Minibinder design against a Nocardioides TlpA disulfide reductase family protein

A tryptophan in a loop is the most distinctive residue of this site on the target, a TlpA disulfide reductase family protein from Nocardioides. The site also takes in a second, mostly polar loop and a helical surface with both hydrophobic and charged side chains. Every structure and every change in binding here is a computed prediction, not a measurement.

Target sequence: MRVLPDLSLRCLTSQEEVRLRDLGGRAMVVNLWATWCGPCRAEMPMLQAAHDDLGGQVAFLGVGTKDPSTVAGPFLEEVGVRYPQVVDPAAELLRATQVPGLPVTLFLAPDGEIVDQHIGRLDRDTLDELVAKILEDAASRH

Starting binder sequence: SNLGEVRARAEEIMAYVERHRAELEARGLAFLVKAAEQQFRRVMEAVRAGDEERAEESLRKLEEVYNFIKLMLQ

Structure prediction before any mutation:
């Protein structure tokens, strides 16, 4: 999958929808997770810390997969994740990745191209390497 | 009235959640208790305001959390 599919997903905290093809302008980390996913829970505090450390150089988006919105919010409060979230109750994005499980993390260039995909739990060093790659690619292209 | 039925059902659900609180917490599912409590407060607020439509909407959300809890405890 080289670009995000043509899906619109609802923001967790509002009535607004986000068309995934409209994401762009900055390098982006898109994290697919679920409340029932142990490895997701394990990595998410680190993702939030990385979000804070990067200071807006890279946008972060969470995609709550197969969860009702009524449980996703309280879960995010528990793990301490504050960056933007959309909900995917039918797992449409996960299905588009053709990966059978979670977590899945997509690394997007500013033009919306998926440069890398990571399957399974991330550690901080791997996250930093993948983020550095998309930032270096963005600098080379412009 | 419909508000009385909504209140009774919401209280029934919360009694179930309270009976299973310790198990939910032991399994790392405390966030589900919080989710149910949030929706229950919204149901009760709407019932007190006499707002039948809002009360029914909040009860549907509480039922969603309840059904999810039951699935997780199977």
């Amino acid at each position: 999958m080289r670009v995000l599919p043509d899906l619109s997903l609802r923001c967790l905290t509002s009535q607004e929808e986000v068309r995934l093809r409209d994401l762009g302008g900055r390098a982006m980390v898109v994290n697919l997770w679920a409340t029932w996913c142990g490895p997701c829970r394990a990595e998410m505090p680190m993702l939030q810390a990385a979000h804070d450390d990067l200071g807006g150089q890279v946008a972060f988006l969470g995609v709550g997969t197969k969860d009702p919105s009524t449980v996703a919010g309280p879960f995010l409060e528990e793990v301490g994740v504050r960056y933007p979230q959309v909900v995917d109750p039918a797992a449409e994005l996960l299905r588009a990745t053709q990966v059978p499980g979670l977590p899945v993390t997509l690394f997007l260039a500013p033009d919306g191209e998926i440069v890398d995909q990571h399957i399974g739990r991330l550690d901080r060093d791997t996250l930093d390497e993948l983020v550095a790659k998309i930032l270096e690619d963005a600098a080379s292209r412009h | 009235s419909n508000l009385g039925e909504v209140r009774a059902r919401a209280e029934e659900i919360m009694a179930y959640v309270e009976r299973h609180r310790a198990e939910l917490e032991a399994r790392g599912l405390a966030f589900l208790v919080k989710a149910a409590e949030q929706q229950f407060r919204r149901v009760m607020e709407a019932v007190r305001a006499g707002d039948e439509e809002r009360a029914e909407e909040s009860l549907r959300k509480l039922e969603e959390v309840y059904n999810f809890i039951k699935l997780m405890l199977q």

The starting binder meets the target with its second and third helices. From helix 2, F31 rests against target T35, P74 and F75 and makes a backbone hydrogen bond to E78, while binder L32 and A35 touch target V71 and P74 respectively. From helix 3, K61 lies against target T70, V65 against V71, and F68 against P68 and V71. Binder E64 touches target P68 and hydrogen-bonds to T70, and the backbone of binder G28, in a loop, bonds to target R41. Each mutant is made from and compared with the parent, meaning the best design so far.

According to the prediction, the Y16→W, L29→K mutant binds the target better than the parent. Position 16, in helix 1, has no lasting target contact with either ring. In helix 2, L29 has none either, but the longer, charged lysine grazes target T35 and W36. That light touch may help, although the two edits cannot be separated. Both carry forward.

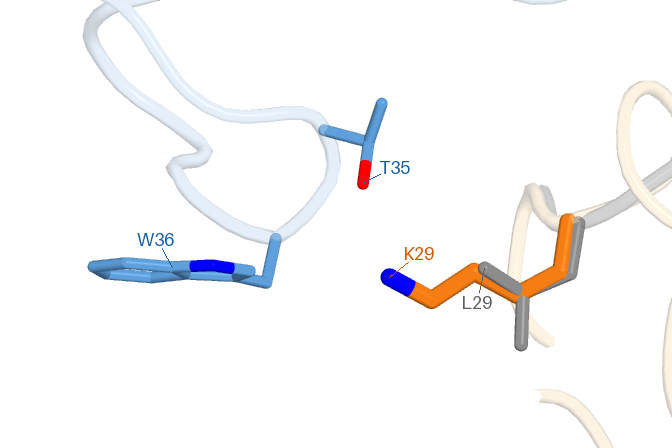
L29→K beside target T35 and W36, with the old side chain in gray, the new one in orange and target residues in blue. The close-ups each come from a single predicted structure, whose polar contacts are dashed; only those that persist from model to model count as bonds in the text.

Here's my read on A30→V, F31→Y and Q38→R, all in helix 2: probably a loss in predicted affinity. Position 30 brushes target E78 either way. Y31 keeps the phenylalanine's contacts, reaches target V71 and hydrogen-bonds to T35, while R38 trades a faint touch on target P74 for a salt bridge with E77. However, binder A35 and V65 both lose target V71, which suggests that the new polar bonds do not repay the disturbed hydrophobic packing. The parent stays.

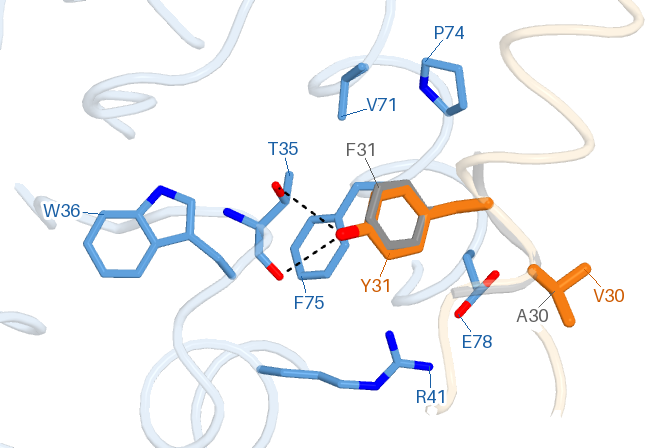
F31→Y and A30→V among target T35, V71, P74, F75 and E78.

W16→Y, L32→A and F40→Y on the binder: predicted binding is about flat against the parent. Positions 16 and 40 stay off the target. Shortening L32 removes its contact with target V71, but binder F31 picks that residue up and may compensate. None of these edits is kept.

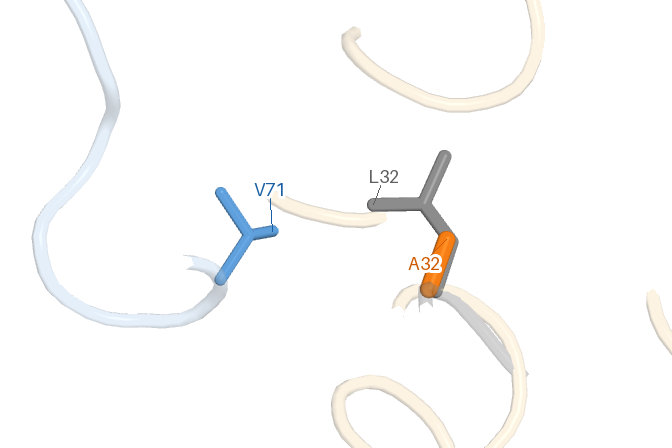
L32→A next to target V71.

Introduced into the binder, M72→Q improves the computed affinity. The methionine, near the end of helix 3, has no settled contact, whereas glutamine lightly touches target W36. A polar amide plausibly suits this edge of the interface better than a greasy side chain. This mutant becomes the parent.

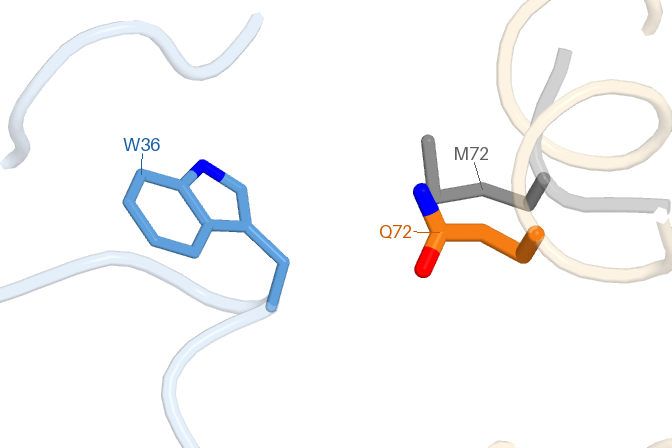
M72→Q next to target W36.

The prediction has the L32→N, A35→Q mutant binding far worse than the parent. In the parent, both helix 2 residues sit against target V71, and A35 also meets P74. The mutant cannot be placed reliably on the target. A likely reason is that two amides now face a nonpolar patch, one in a space that held only a methyl group. Both edits are dropped.

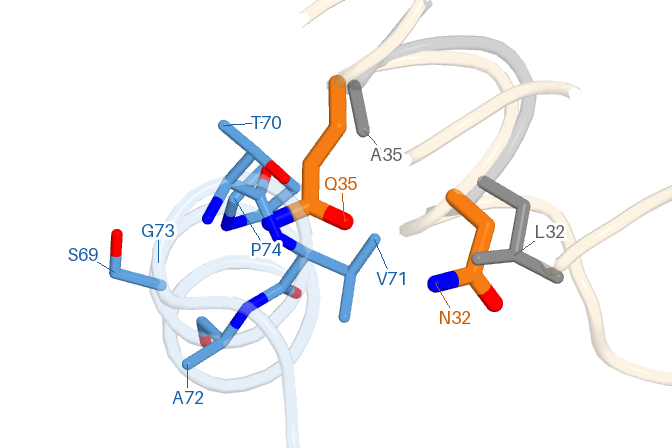
A35→Q and L32→N laid onto the parent's pose, near target T70, V71 and P74.

My read on S1→P, V65→T and N67→D is a probable gain in predicted affinity. Positions 1 and 67 have no stable target contact before or after. In helix 3, V65 leans on target T70 and V71, while threonine, similar in shape but bearing a hydroxyl, hydrogen-bonds to T70. Binder E64 gives up its own bond to that residue, and binder F68 gains packing against target W36. T65 is a plausible contributor, but it is not tested alone. All three edits carry forward.

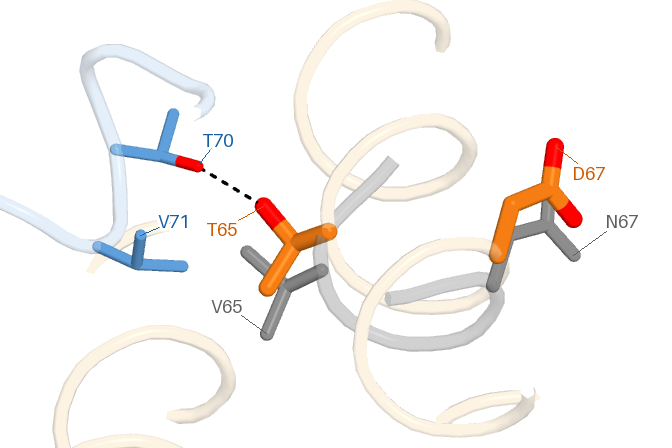
V65→T and N67→D, with target T70 and V71.

Q38→E, T65→V, F68→Y and Q72→M on the binder: modelled binding is down against the parent. Position 38 still only skims target P74, and binder K34 loses its packing there. V65 returns to target T70 and V71, and the hydrogen bond to T70 passes back to binder E64. Y68 keeps target P68 and V71 and bonds to T35 and D67, but both it and M72 lose target W36. Leaving that tryptophan may be part of the cost. The parent is unchanged.

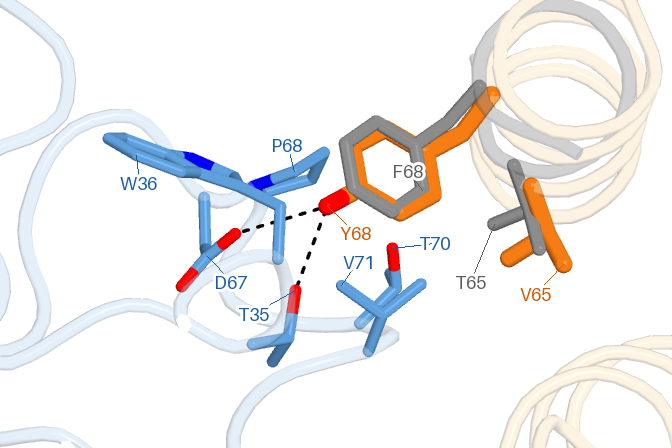
F68→Y and T65→V among target T35, W36, D67, P68, T70 and V71.

Introduced into the binder, R41→Q leaves the expected affinity about the same. Neither side chain at this helix 2 position holds a target contact, so the charge seems to matter little. The edit is not kept.

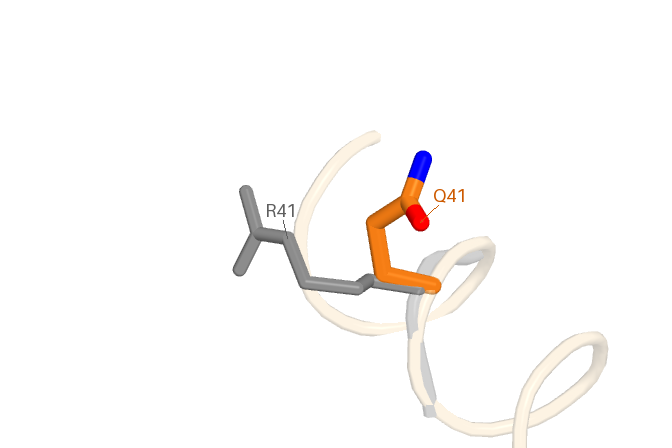
Binder R41→Q, with no target residue close enough to draw.

According to the prediction, the R48→S, E53→A, E56→A, Y66→Q mutant binds better than the parent. Position 48 is in helix 2 and the others are in helix 3. None engages the target before or after, so contacts do not explain the gain. An effect on the binder's own helices or surface charge is possible. All four edits join the parent.

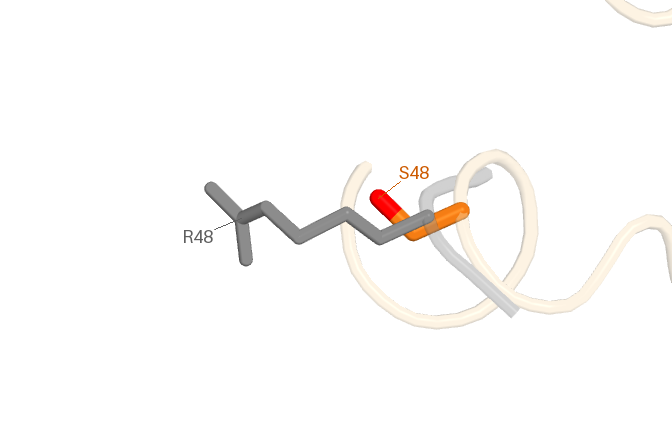
R48→S, with no target residue near enough to show.

Here's my read on A35→G, E64→N and F68→L: probably a large loss in predicted affinity. In the parent, A35 covers target V71 and P74, E64 lies on P68, and F68 spans W36, P68 and V71. No trustworthy bound structure emerges for the mutant. All three side chains shrink, and glycine also tends to destabilize helices, so lost packing is a reasonable inference. The edits are discarded.

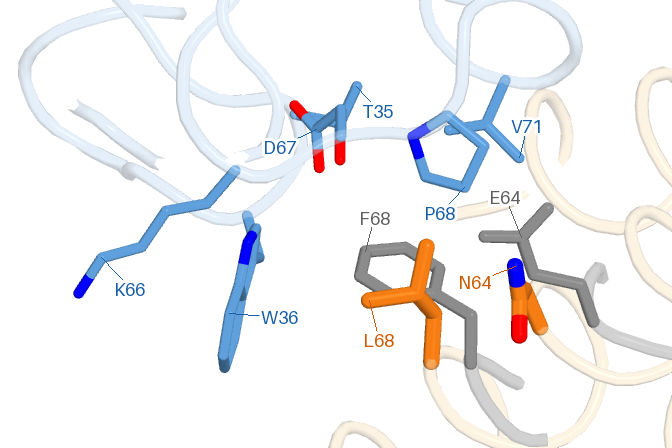
F68→L and E64→N near target W36, P68 and V71.

L32→I, K34→F and F68→E on the binder: predicted binding is sharply down against the parent, and the binder sits differently. I32 loses target V71, and binder E68 keeps none of the ring's contacts. Position 34 leaves target P74 and, as phenylalanine, settles against V99, P100 and I119. A carboxylate probably suits the original nonpolar patch poorly, while the new ring may draw the binder elsewhere. The parent stands.

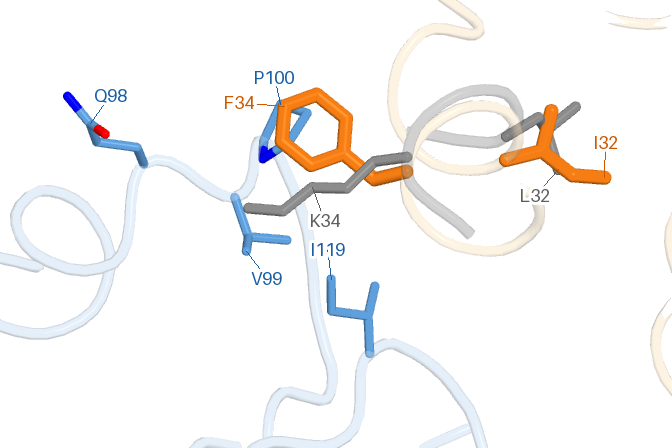
K34→F and L32→I, with the old binder laid onto the new pose near target Q98, V99, P100 and I119.

Introduced together, F31→L, L32→Y, A35→L and F68→L severely compromise the computed affinity. The parent's four residues cover the heart of the site, including target W36, P68, V71, P74 and F75, whereas the mutant's placement is uncertain. The replacements are still largely hydrophobic, which suggests that size and shape matter too. None is retained.

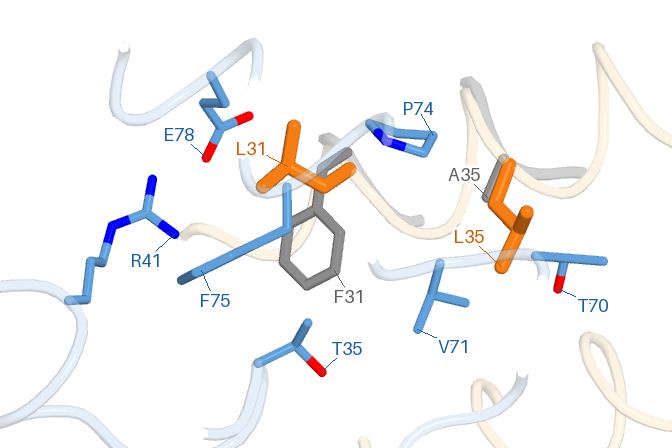
F31→L and A35→L laid onto the parent's pose, near target T35, V71, P74 and F75.

By prediction, binder R41→Q, now made in the newer parent, binds much as that parent does. Once again neither arginine nor glutamine engages the target, and arginine stays.

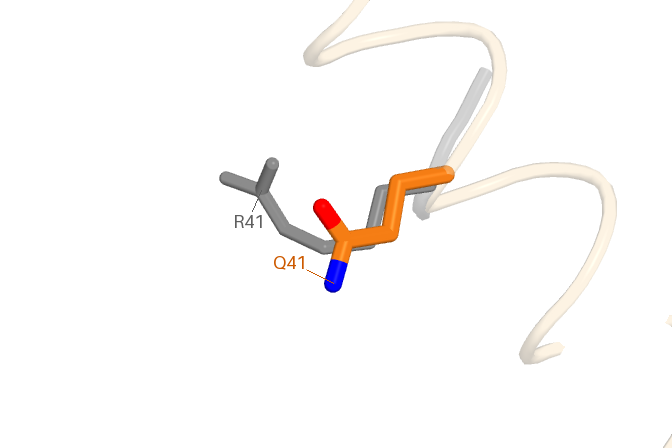
Binder R41→Q, again with no target residue within drawing range.

My read on Q39→A is probably no real difference in predicted affinity. This helix 2 glutamine rests against target T70, which alanine only just reaches. The packing therefore appears to contribute little. The parent keeps Q39.

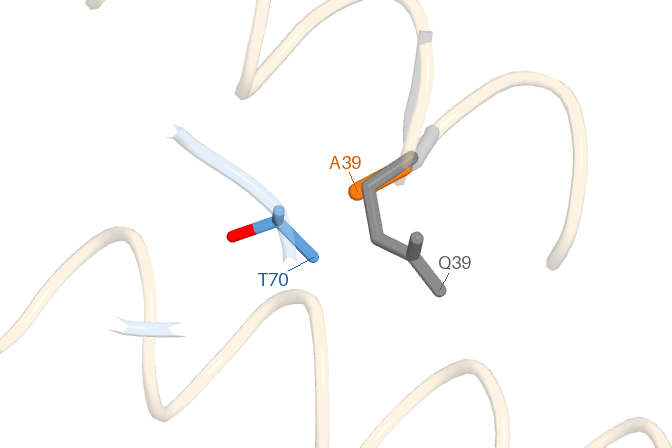
Q39→A next to target T70.

A30→M, F31→W, A35→R and F68→W on the binder: computed binding falls far below the parent's. A30 only brushes target E78, but the other three supply much of the packing on target W36, V71, P74 and F75. The mutant has no dependable bound arrangement. Every replacement is larger and one is charged, so crowding is a likely cause, though no single edit can be blamed. All are dropped.

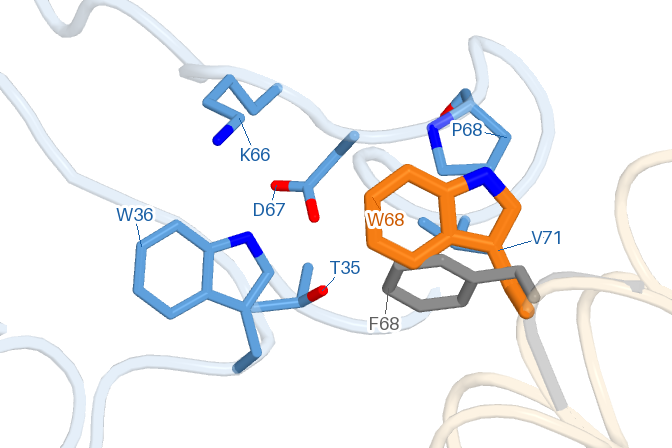
F68→W laid onto the parent's pose, near target W36, P68 and V71.

Introduced alone, F31→M greatly weakens the predicted affinity. The phenylalanine lies against target T35, P74, F75 and E78, and with methionine the binder finds no convincing placement. A flexible chain apparently cannot stand in for a flat, rigid ring against the target's proline and phenylalanine. F31 stays.

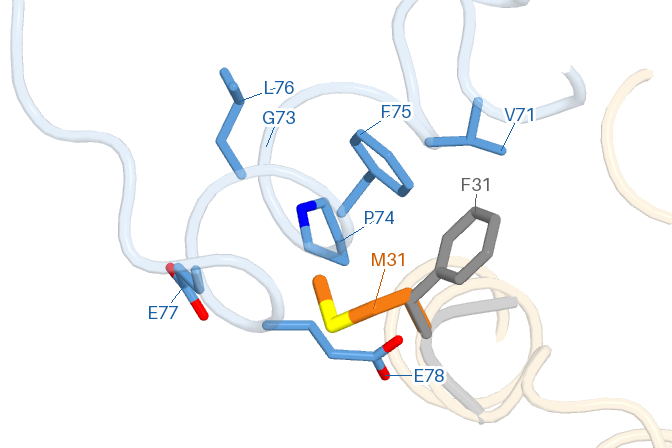
F31→M laid onto the parent's pose, near target V71, P74, F75 and E78.

According to the prediction, the E64→R mutant binds worse than the parent. The helix 3 glutamate rests on target P68, whereas arginine makes no lasting contact, and the backbone bond from binder G28 to target R41 also disappears. The longer, oppositely charged side chain may shift how the binder sits. The edit is not kept.

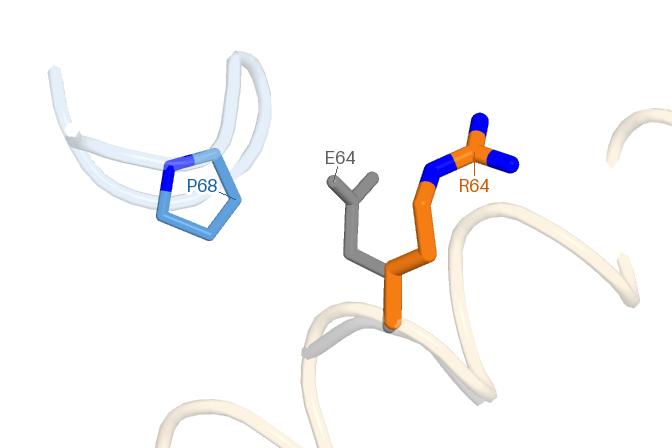
E64→R next to target P68.

The best design overall is this last parent, which carries S1→P, Y16→W, L29→K, R48→S, E53→A, E56→A, V65→T, Y66→Q, N67→D and M72→Q. It is predicted to bind far better than the starting design, and its interface is modelled with confidence.

Final binder sequence: PNLGEVRARAEEIMAWVERHRAELEARGKAFLVKAAEQQFRRVMEAVSAGDEARAAESLRKLEETQDFIKLQLQ

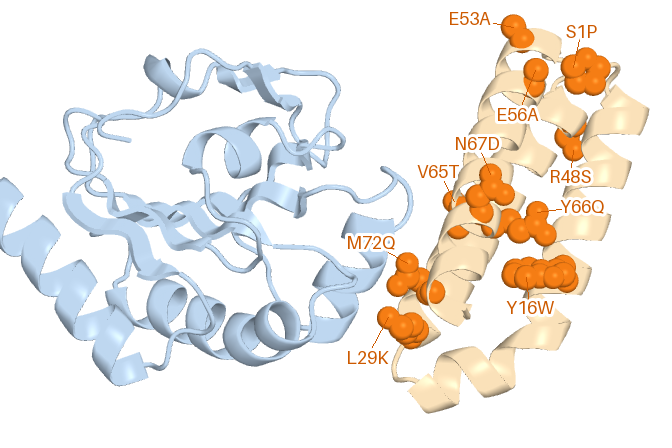
The whole final complex, with the target in pale blue, the binder in pale orange and side chains that differ from the start as orange spheres.

Against this target, the predictions favor two phenylalanines and a small residue on the hydrophobic patch. Binder F31 covers target T35, P74, F75 and E78, binder F68 covers W36, P68 and V71, and binder A35 fits against V71 and P74. The evidence is firmest for F31, since positions 35 and 68 change only alongside other edits. Binder L32 adds packing on target V71, though alanine is tolerated there in one combination.

Around that core, the predictions favor polar side chains: glutamate at binder position 64 against target P68, glutamine at 72 beside target W36 and, less certainly, threonine at 65 bonding to target T70. The best design also keeps the G28 backbone bond to target R41 and the K34 contact with target P74, while binder Q39 and R41 appear replaceable. The changes to avoid are methionine at 31, arginine at 64, and combinations that resize either ring or put glycine, bulk or polarity at 35. Extra hydrogen bonds from tyrosine at 31 or 68 bring no predicted gain in mutants that also lose packing on target V71, P74 or W36.